# Nanobody mutations at the interface with an ABM domain-containing protein

Target, an ABM domain-containing protein: MINIVAKITPNAALFTECKGRLQQMLQPTLAEPGCIRFELYEDLDQQCLFLIEKFASQAALDEHYQQPYVKEVFAFYESALALPVEINKLHMI

Starting nanobody, numbered sequentially along its chain: EVQLVESGGGVVQPGRSLRLSCAASGFTISDYTMHWVRQAPGKGLEWIGNILPDGTTYYNPSLKSLVTISRDDSTNTLYLQMNSLRAEDTAIYYCARLVALENGEVYPGGSSWGKGTLVTVSS

Computed backbone of the complex, before any changes:
Amino acid sequence: MINIVAKITPNAALFTECKGRLQQMLQPTLAEPGCIRFELYEDLDQQCLFLIEKFASQAALDEHYQQPYVKEVFAFYESALALPVEINKLHMI
Amino acid sequence: EVQLVESGGGVVQPGRSLRLSCAASGFTISDYTMHWVRQAPGKGLEWIGNILPDGTTYYNPSLKSLVTISRDDSTNTLYLQMNSLRAEDTAIYYCARLVALENGEVYPGGSSWGKGTLVTVSS
């Protein structure tokens, strides 16, 4: 099991577009056989977004990153973020 | 086809300044957020800061007063100005197109890197 909390901090001018792109990724990600949890949250006060993710294995996560809809989001990230995405891989205690 | 080549490293005395360059080819740097990162001996990669397509810059708070990132779109070149250098600034410095850090380190997928330039701060 792979647990991830990702913090996405867009450039403020692109926050709404970033949110929309992440929202469009939700359904196809949840349809992936290896995806167990994929939830999007926003922090309106700080204008950042959080993804709470769980995948069955590293192989399932690698397959997720190969999806065209994920690659499109990562391409958008290359010009749209104020900070790099903060990906935290976590272990349940 | 994407290439990033850092230069301008070397041995410098503490308290001095140094300007690093990153020559980009295969893409237009003003279309992407460009980053500087460094790796001190025996340590992980540390994010220094970036410059967005619109020219906005963001910096690691611990380094903000010591560094300035700029670019020259006519030469497709990214710059890192470092001031008041200290021995702890000894590292290999990289320019990059990156999207994510994983547990404080550069995420391997989706990144393009230079080979780095070594800066040694020594008396």
């Amino acid at each position: 099991m792979i647990n991830i909390v990702a913090k996405i901090t867009p450039n403020a001018a692109l926050f709404t577009e970033c949110k929309g792109r992440l929202q469009q990724m939700l359904q196809p990600t949840l349809a992936e056989p290896g995806c167990i949890r994929f939830e999007l949250y926003e922090d309106l006060d700080q204008q950042c977004l959080f993804l709470i993710e769980k995948f069955a294995s590293q192989a399932a996560l690698d397959e997720h990153y190969q999806q065209p809809y994920v690659k499109e989001v990562f391409a958008f990230y290359e010009s749209a973020l104020a900070l790099p995405v903060e990906i935290n891989k976590l272990h349940m205690i | 086809e994407v290439q990033l080549v850092e230069s301008g490293g070397g041995v410098v005395q503490p308290g001095r300044s140094l300007r690093l360059s990153c020559a980009a080819s295969g893409f237009t740097i003003s279309d992407y957020t460009m980053h500087w990162v460094r790796q001190a001996p025996g340590k992980g990669l540390e994010w220094i800061g970036n410059i967005l397509p619109d020219g906005t810059t963001y910096y690691n708070p611990s380094l903000k007063s010591l560094v300035t990132i700029s670019r020259d779109d006519s030469t497709n070149t990214l710059y890192l100005q470092m001031n008041s250098l200290r021995a702890e600034d000894t590292a290999i410095y990289y320019c990059a197109r990156l999207v994510a850090l994983e547990n404080g380190e550069v995420y391997p997928g989706g990144s393009s890197w230079g080979k780095g330039t070594l800066v040694t701060v020594s008396s």

All structures and binding outcomes here are computational predictions, and none comes from an assay.

## CDR3 along the target strand

The first mutant carries V99Y in the nanobody's CDR3, and its predicted affinity is about the same as that of its parent, the starting design. Like valine, tyrosine rests against F74, Y77 and E78 on a target helix and makes a backbone hydrogen bond with target V85. The larger ring fits but finds no new partner, so the parent keeps V99.

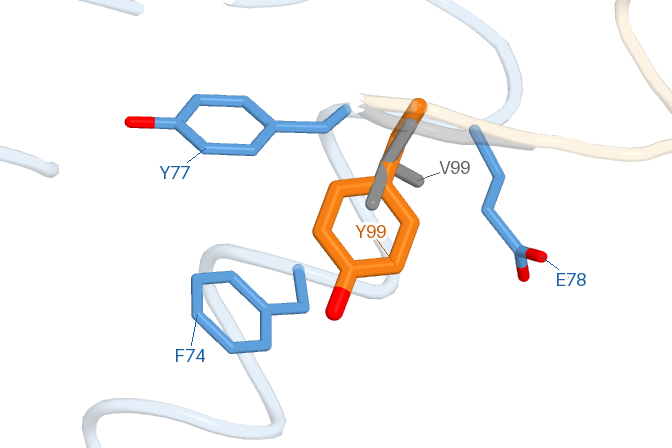
V99Y beside target F74, Y77 and E78, with the old side chain in gray, the new one in orange and target residues in blue. Dashes in these pictures mark polar contacts in a single prediction; the text follows the consensus of the predictions, so the two can differ.

With E102L, further along CDR3, predicted affinity increases. Glutamate lies against I87 and K89 on a target strand and forms a salt bridge with the lysine. Leucine gives up the bridge but touches both residues, and its nonpolar surface plausibly suits the isoleucine and the lysine's hydrocarbon stem. Nearby contacts also shift: binder L98 reaches target E78 and binder L101 reaches target E86, while binder V99 trades target F74 and Y77 for P84. This mutant becomes the parent.

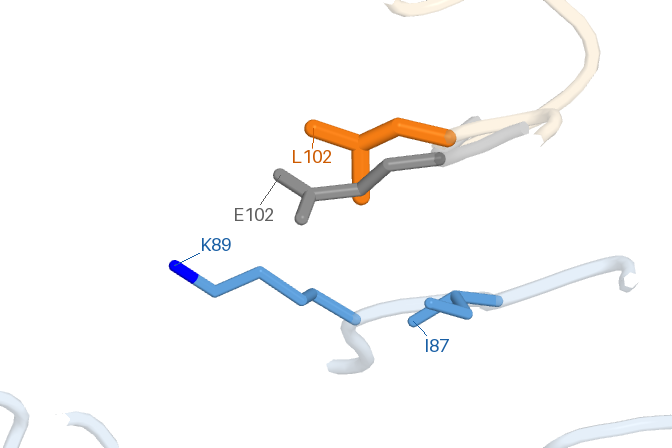
E102L beside target I87 and K89.

Next door, N103R brings a large predicted loss. Asparagine holds the target strand through a backbone hydrogen bond with I87 and another hydrogen bond to the backbone of K89. Arginine makes neither and only grazes target I87, N88 and K89. Its long, charged side chain seems poorly suited to such a close approach, and the parent keeps N103.

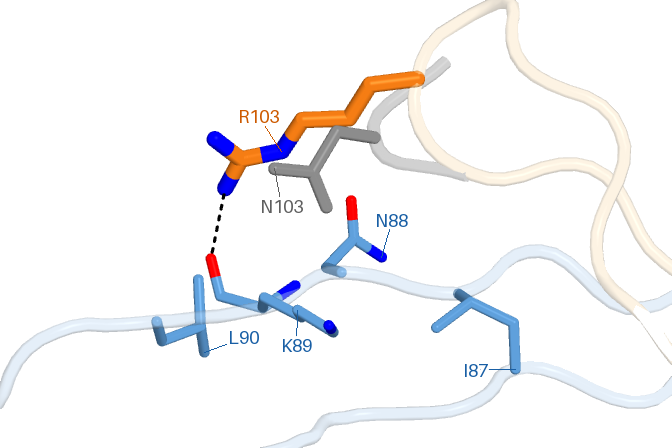
N103R with target I87, N88, K89 and L90.

N103G removes the same side chain altogether, and predicted affinity decreases. Glycine preserves the backbone pairing with target I87 but loses the bond to K89. Asparagine therefore appears to offer something beyond its main chain, perhaps both a polar contact and a steadier loop. Glycine is not carried forward.

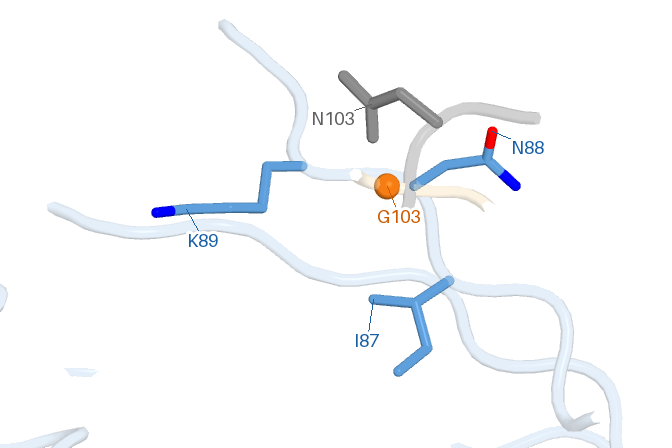
N103G with target I87, N88 and K89.

## CDR2 and CDR3 around the target's loops and helix

The next mutant combines P53R in CDR2 with V99P in CDR3 and is far inferior by the score. Arginine still contacts S79 on the target helix, as the original proline does. At binder position 99, valine sits against target P84, whereas proline only brushes P84 and V85. The visible damage is in CDR3, but this pair alone cannot separate the two effects. Neither mutation is kept.

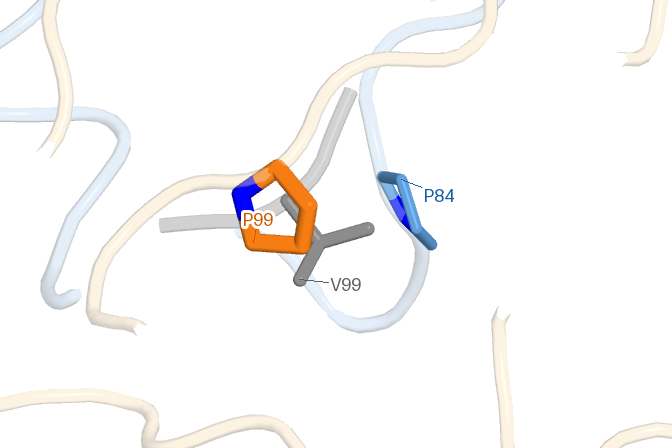
V99P, one of the paired mutations, beside target P84.

For D54K in CDR2, predicted affinity is lower. The parent's aspartate forms a hydrogen bond with N11 in a target loop, while lysine finds no lasting contact with the target. A short carboxylate can accept a hydrogen bond from asparagine and a lysine ammonium group cannot, which probably accounts for the loss. D54 stays.

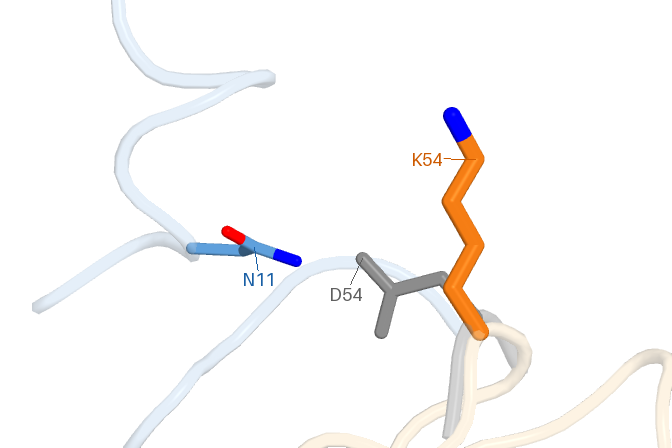
D54K beside target N11.

With N50H, also in CDR2, the modelled interface deteriorates sharply. Histidine retains asparagine's hydrogen bond to the backbone of target A82 and adds contact with A82 and L83, so the contacts do not explain the result. One possibility is that the ring is too bulky to sit comfortably beside this target loop. The parent is unchanged.

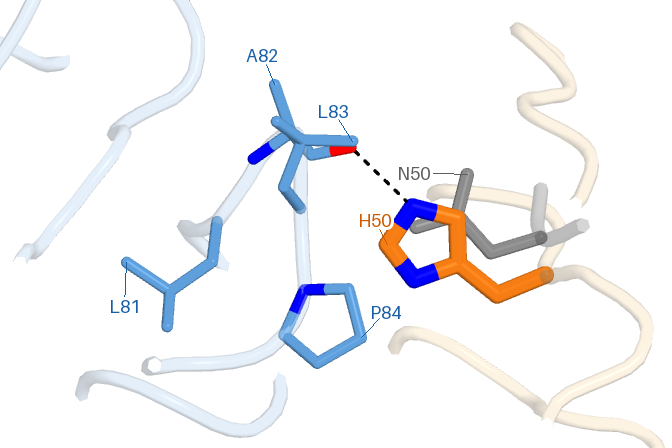
N50H with target L81, A82, L83 and P84.

V99P on its own gives a large predicted loss. Valine's contact with target P84 again dwindles to a faint touch on P84 and V85. This mutation is thus enough to cause a loss like that of the earlier pair, although the effect of P53R remains unknown. Since valine and tyrosine are both tolerated here, the likely problem is the backbone: proline restricts its shape and removes an amide hydrogen. The parent keeps V99.

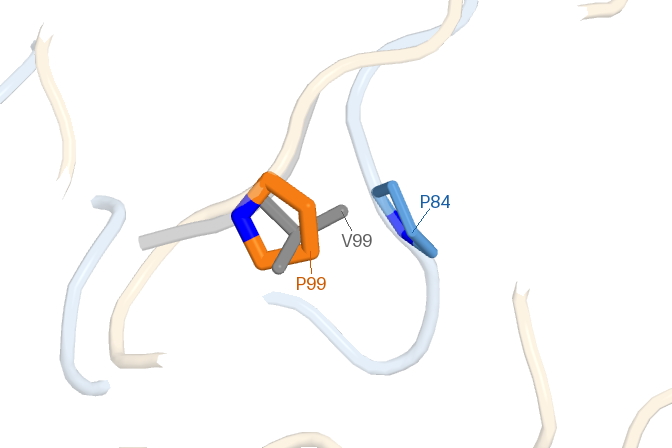
V99P as a single mutation beside target P84.

A100W, at the next CDR3 position, is superior by the score. In the parent, alanine scarcely reaches target P84 and V85. Tryptophan spans target F74 and Y77 on the helix, V85 in the loop and I87 on the strand. These residues form a largely hydrophobic patch, and covering it with a broad indole ring is the likely source of the gain. The new parent carries E102L and A100W.

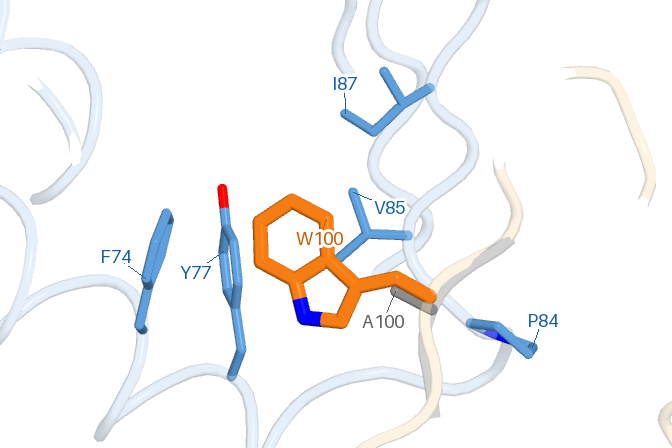
A100W among target F74, Y77, P84, V85 and I87.

## CDR3 opposite target I87 and K89

Predicted affinity decreases with L102D. Aspartate forms a salt bridge with target K89 but gives up leucine's close packing against I87 and K89. Elsewhere, binder W47 loses target L83, and binder T33 gains a hydrogen bond to the backbone of target L81. A charged group must shed water to pair up, so the bridge may repay too little of the lost nonpolar contact. L102 stays.

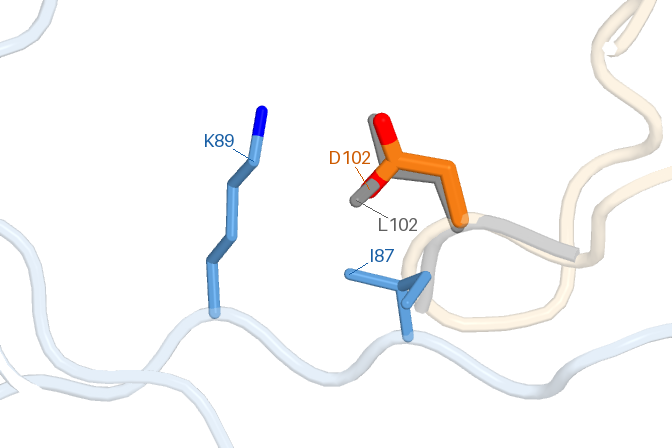
L102D beside target I87 and K89.

Combining L101I with L102E leaves predicted affinity essentially unchanged. Isoleucine reproduces leucine's contacts with target P84 and E86 and its backbone hydrogen bonds with V85 and I87. Glutamate loses target I87 but, unlike aspartate, lies along K89 as well as bridging to its charge. The tie is notable because leucine outranks glutamate at 102 in the starting background. L101I or the presence of W100 might make up the difference, but this mutant cannot show which. The parent stays as it is.

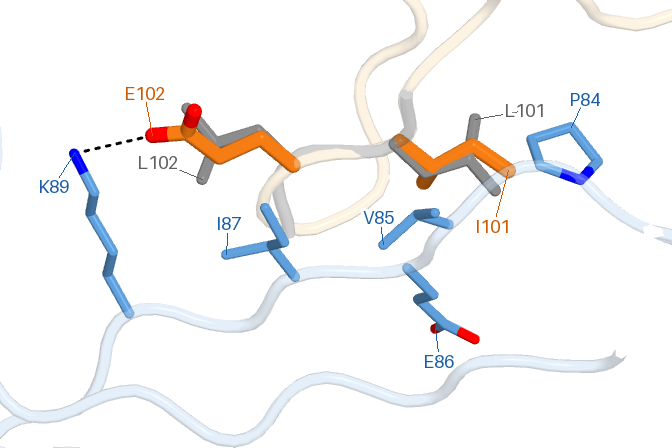
L101I and L102E along target P84, V85, E86, I87 and K89.

When L101W is paired with N103L, predicted affinity is much lower. In the parent, these two positions supply hydrogen bonds to the backbone of target V85, I87 and K89. The mutant cannot be placed reliably on the target, so its contacts are unknown. Extra bulk at 101, loss of the amide at 103 or both may upset the pairing, and neither mutation is kept.

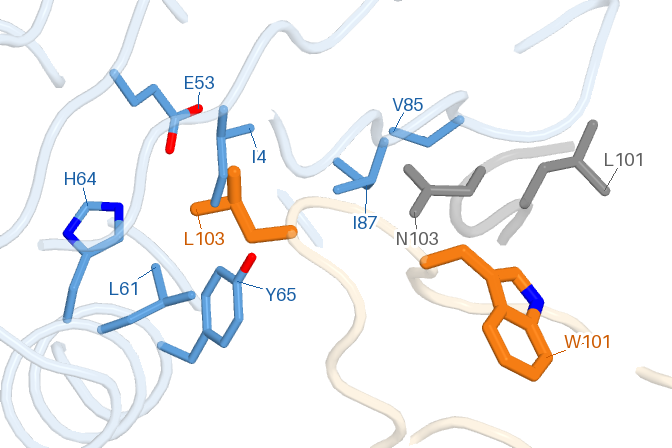
L101W and N103L overlaid on the parent's pose, with target residues including Y65, V85 and I87.

## CDR2 and the hydrophobic patch

P53E in CDR2 is level with the parent by the score. Glutamate touches target S79 just as proline does, suggesting that this contact does not need the proline ring. Other changes run both ways: binder V99 gains a backbone hydrogen bond with target V85, for example, while binder D54 loses its bond to target N11. P53 is retained.

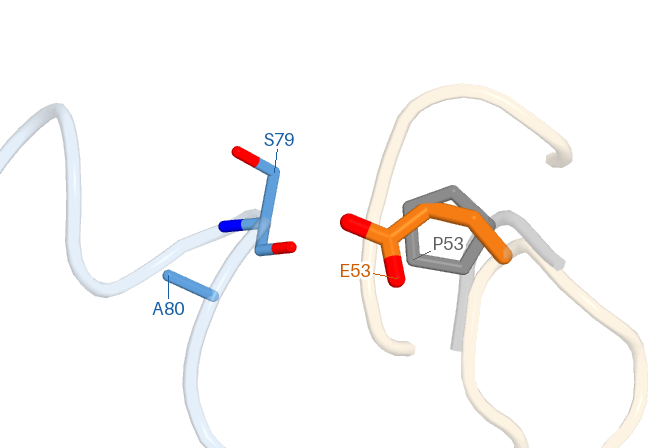
P53E beside target S79 and A80.

Under N50W and W100Y together, the modelled interface deteriorates greatly. Tryptophan at 50 keeps the hydrogen bond to the backbone of target A82 and spreads over A82, L83 and P84, while the binder's framework residue W47 loses target L83. Tyrosine at 100 holds target V85 and I87 but no longer reaches F74 or Y77. Crowding at 50 would agree with N50H, and poorer coverage of the helix may also matter, but their shares cannot be separated. The parent keeps N50 and W100.

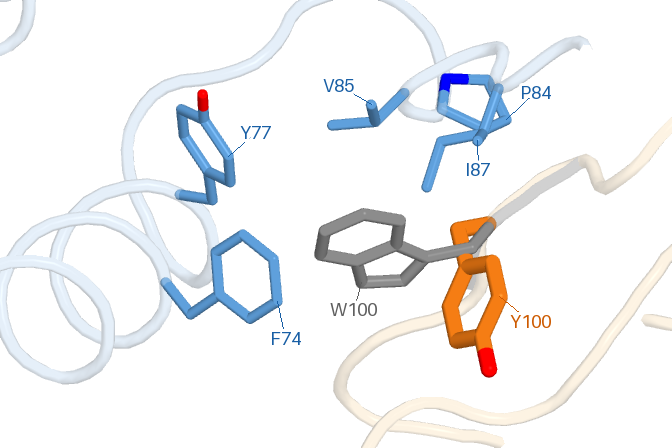
W100Y among target F74, Y77, P84, V85 and I87.

Y58W in CDR2 produces no clear predicted gain or loss. Tyrosine leans on target A82, and tryptophan extends that contact to L83. Binder T33 and V99 gain hydrogen bonds to the target backbone, while binder D54 loses its bond to target N11. The added contacts bring no net benefit, so the parent keeps Y58.

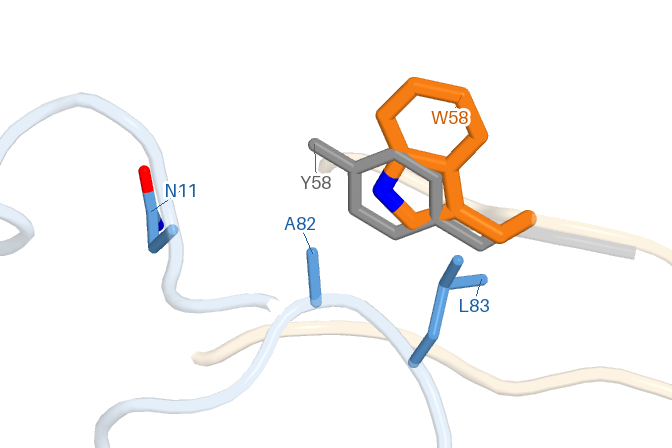
Y58W with target N11, A82 and L83.

## The edge of the target strand

N103D in CDR3 is inferior by the score. Aspartate has nearly the shape of asparagine and keeps the hydrogen bonds with target I87 and K89, so the local contacts offer no explanation. A negative charge may be less welcome than a neutral amide beside backbone carbonyls. Further away, binder L52 loses target A82 and binder L98 loses target E78. The mutation is dropped.

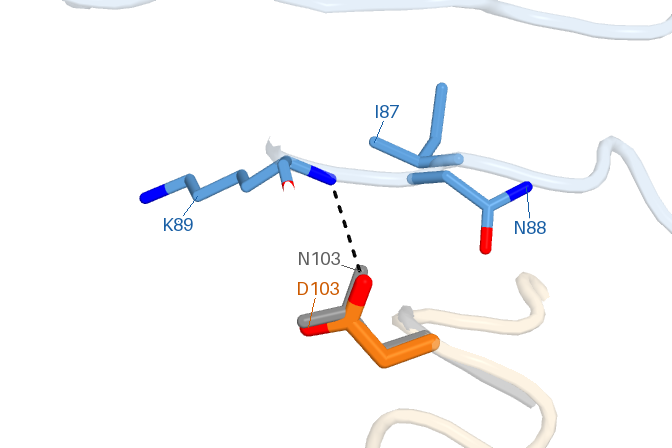
N103D with target I87, N88 and K89.

With N103Y, predicted affinity decreases. Tyrosine also keeps both hydrogen bonds, and it settles against target N88 and K89. However, binder W100 loses target Y77 and binder L102 loses target K89, suggesting that the ring fits at its neighbours' expense. Asparagine stays, having outranked arginine, glycine, aspartate and tyrosine.

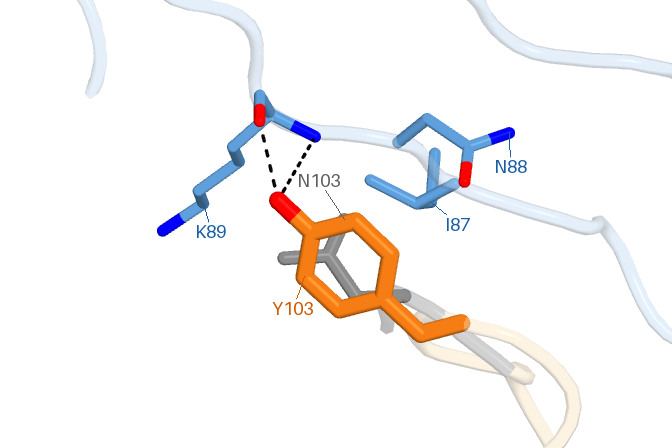
N103Y with target I87, N88 and K89.

## The target helix and adjoining loop

The next mutant pairs Y58M in CDR2 with L98F in CDR3, and the modelled interface improves. Methionine shifts position 58 from target A82 to the larger hydrophobic L83. At 98, leucine touches only target E78, whereas phenylalanine also meets the aromatic F74 and Y77. Binder W100 meanwhile gives up target F74, Y77 and V85, keeping I87. The two binder rings may cover the patch better by sharing it, but neither mutation is tested alone, so the gain belongs to the pair. Both are kept.

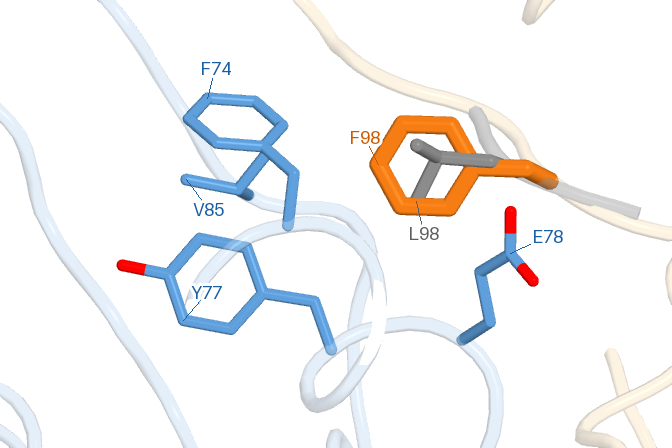
L98F with target F74, Y77, E78 and V85.

## The whole interface

The best design of the series carries Y58M, L98F, A100W and E102L. Its predicted affinity is far higher than that of the starting nanobody, and its interface is modelled with confidence.

Its sequence: EVQLVESGGGVVQPGRSLRLSCAASGFTISDYTMHWVRQAPGKGLEWIGNILPDGTTMYNPSLKSLVTISRDDSTNTLYLQMNSLRAEDTAIYYCARFVWLLNGEVYPGGSSWGKGTLVTVSS

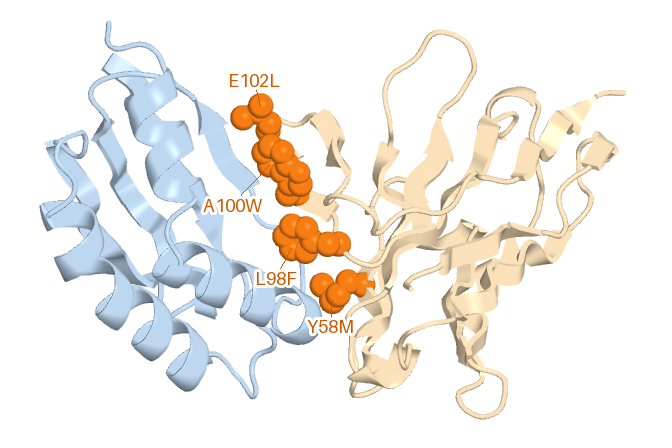
The final complex, with the target in pale blue, the nanobody in pale orange and side chains that differ from the start as orange spheres.

The predictions favor a CDR3 that pairs with the target's backbone and covers the hydrophobic surface beside it. Binder L101 and N103 provide the pairing with target V85, I87 and K89, and the small, neutral amide at 103 outranks every replacement tried. Tryptophan is favored at 100, as is phenylalanine at 98 against target F74 and Y77 when accompanied by methionine at 58. Leucine is preferred at 102, against target I87 and K89, although glutamate ties with it alongside L101I.

Around that core, the predictions favor short polar side chains in CDR2, with N50 bonded to the backbone of target A82 and D54 to target N11. Binder Y32, T33 and R97 engage target E78, and binder W47 covers target L83 and P84, though no mutant tests their importance. Glutamate at 53, tryptophan at 58 and tyrosine at 99 are tolerated without predicted benefit.

The choices to avoid in the binder are proline at 99, bulky rings at 50, lysine at 54, aspartate at 102 and replacement of N103, especially by arginine. More contacts alone do not ensure higher predicted affinity: added bulk appears most useful over the target's hydrophobic patch, with the backbone pairing left intact.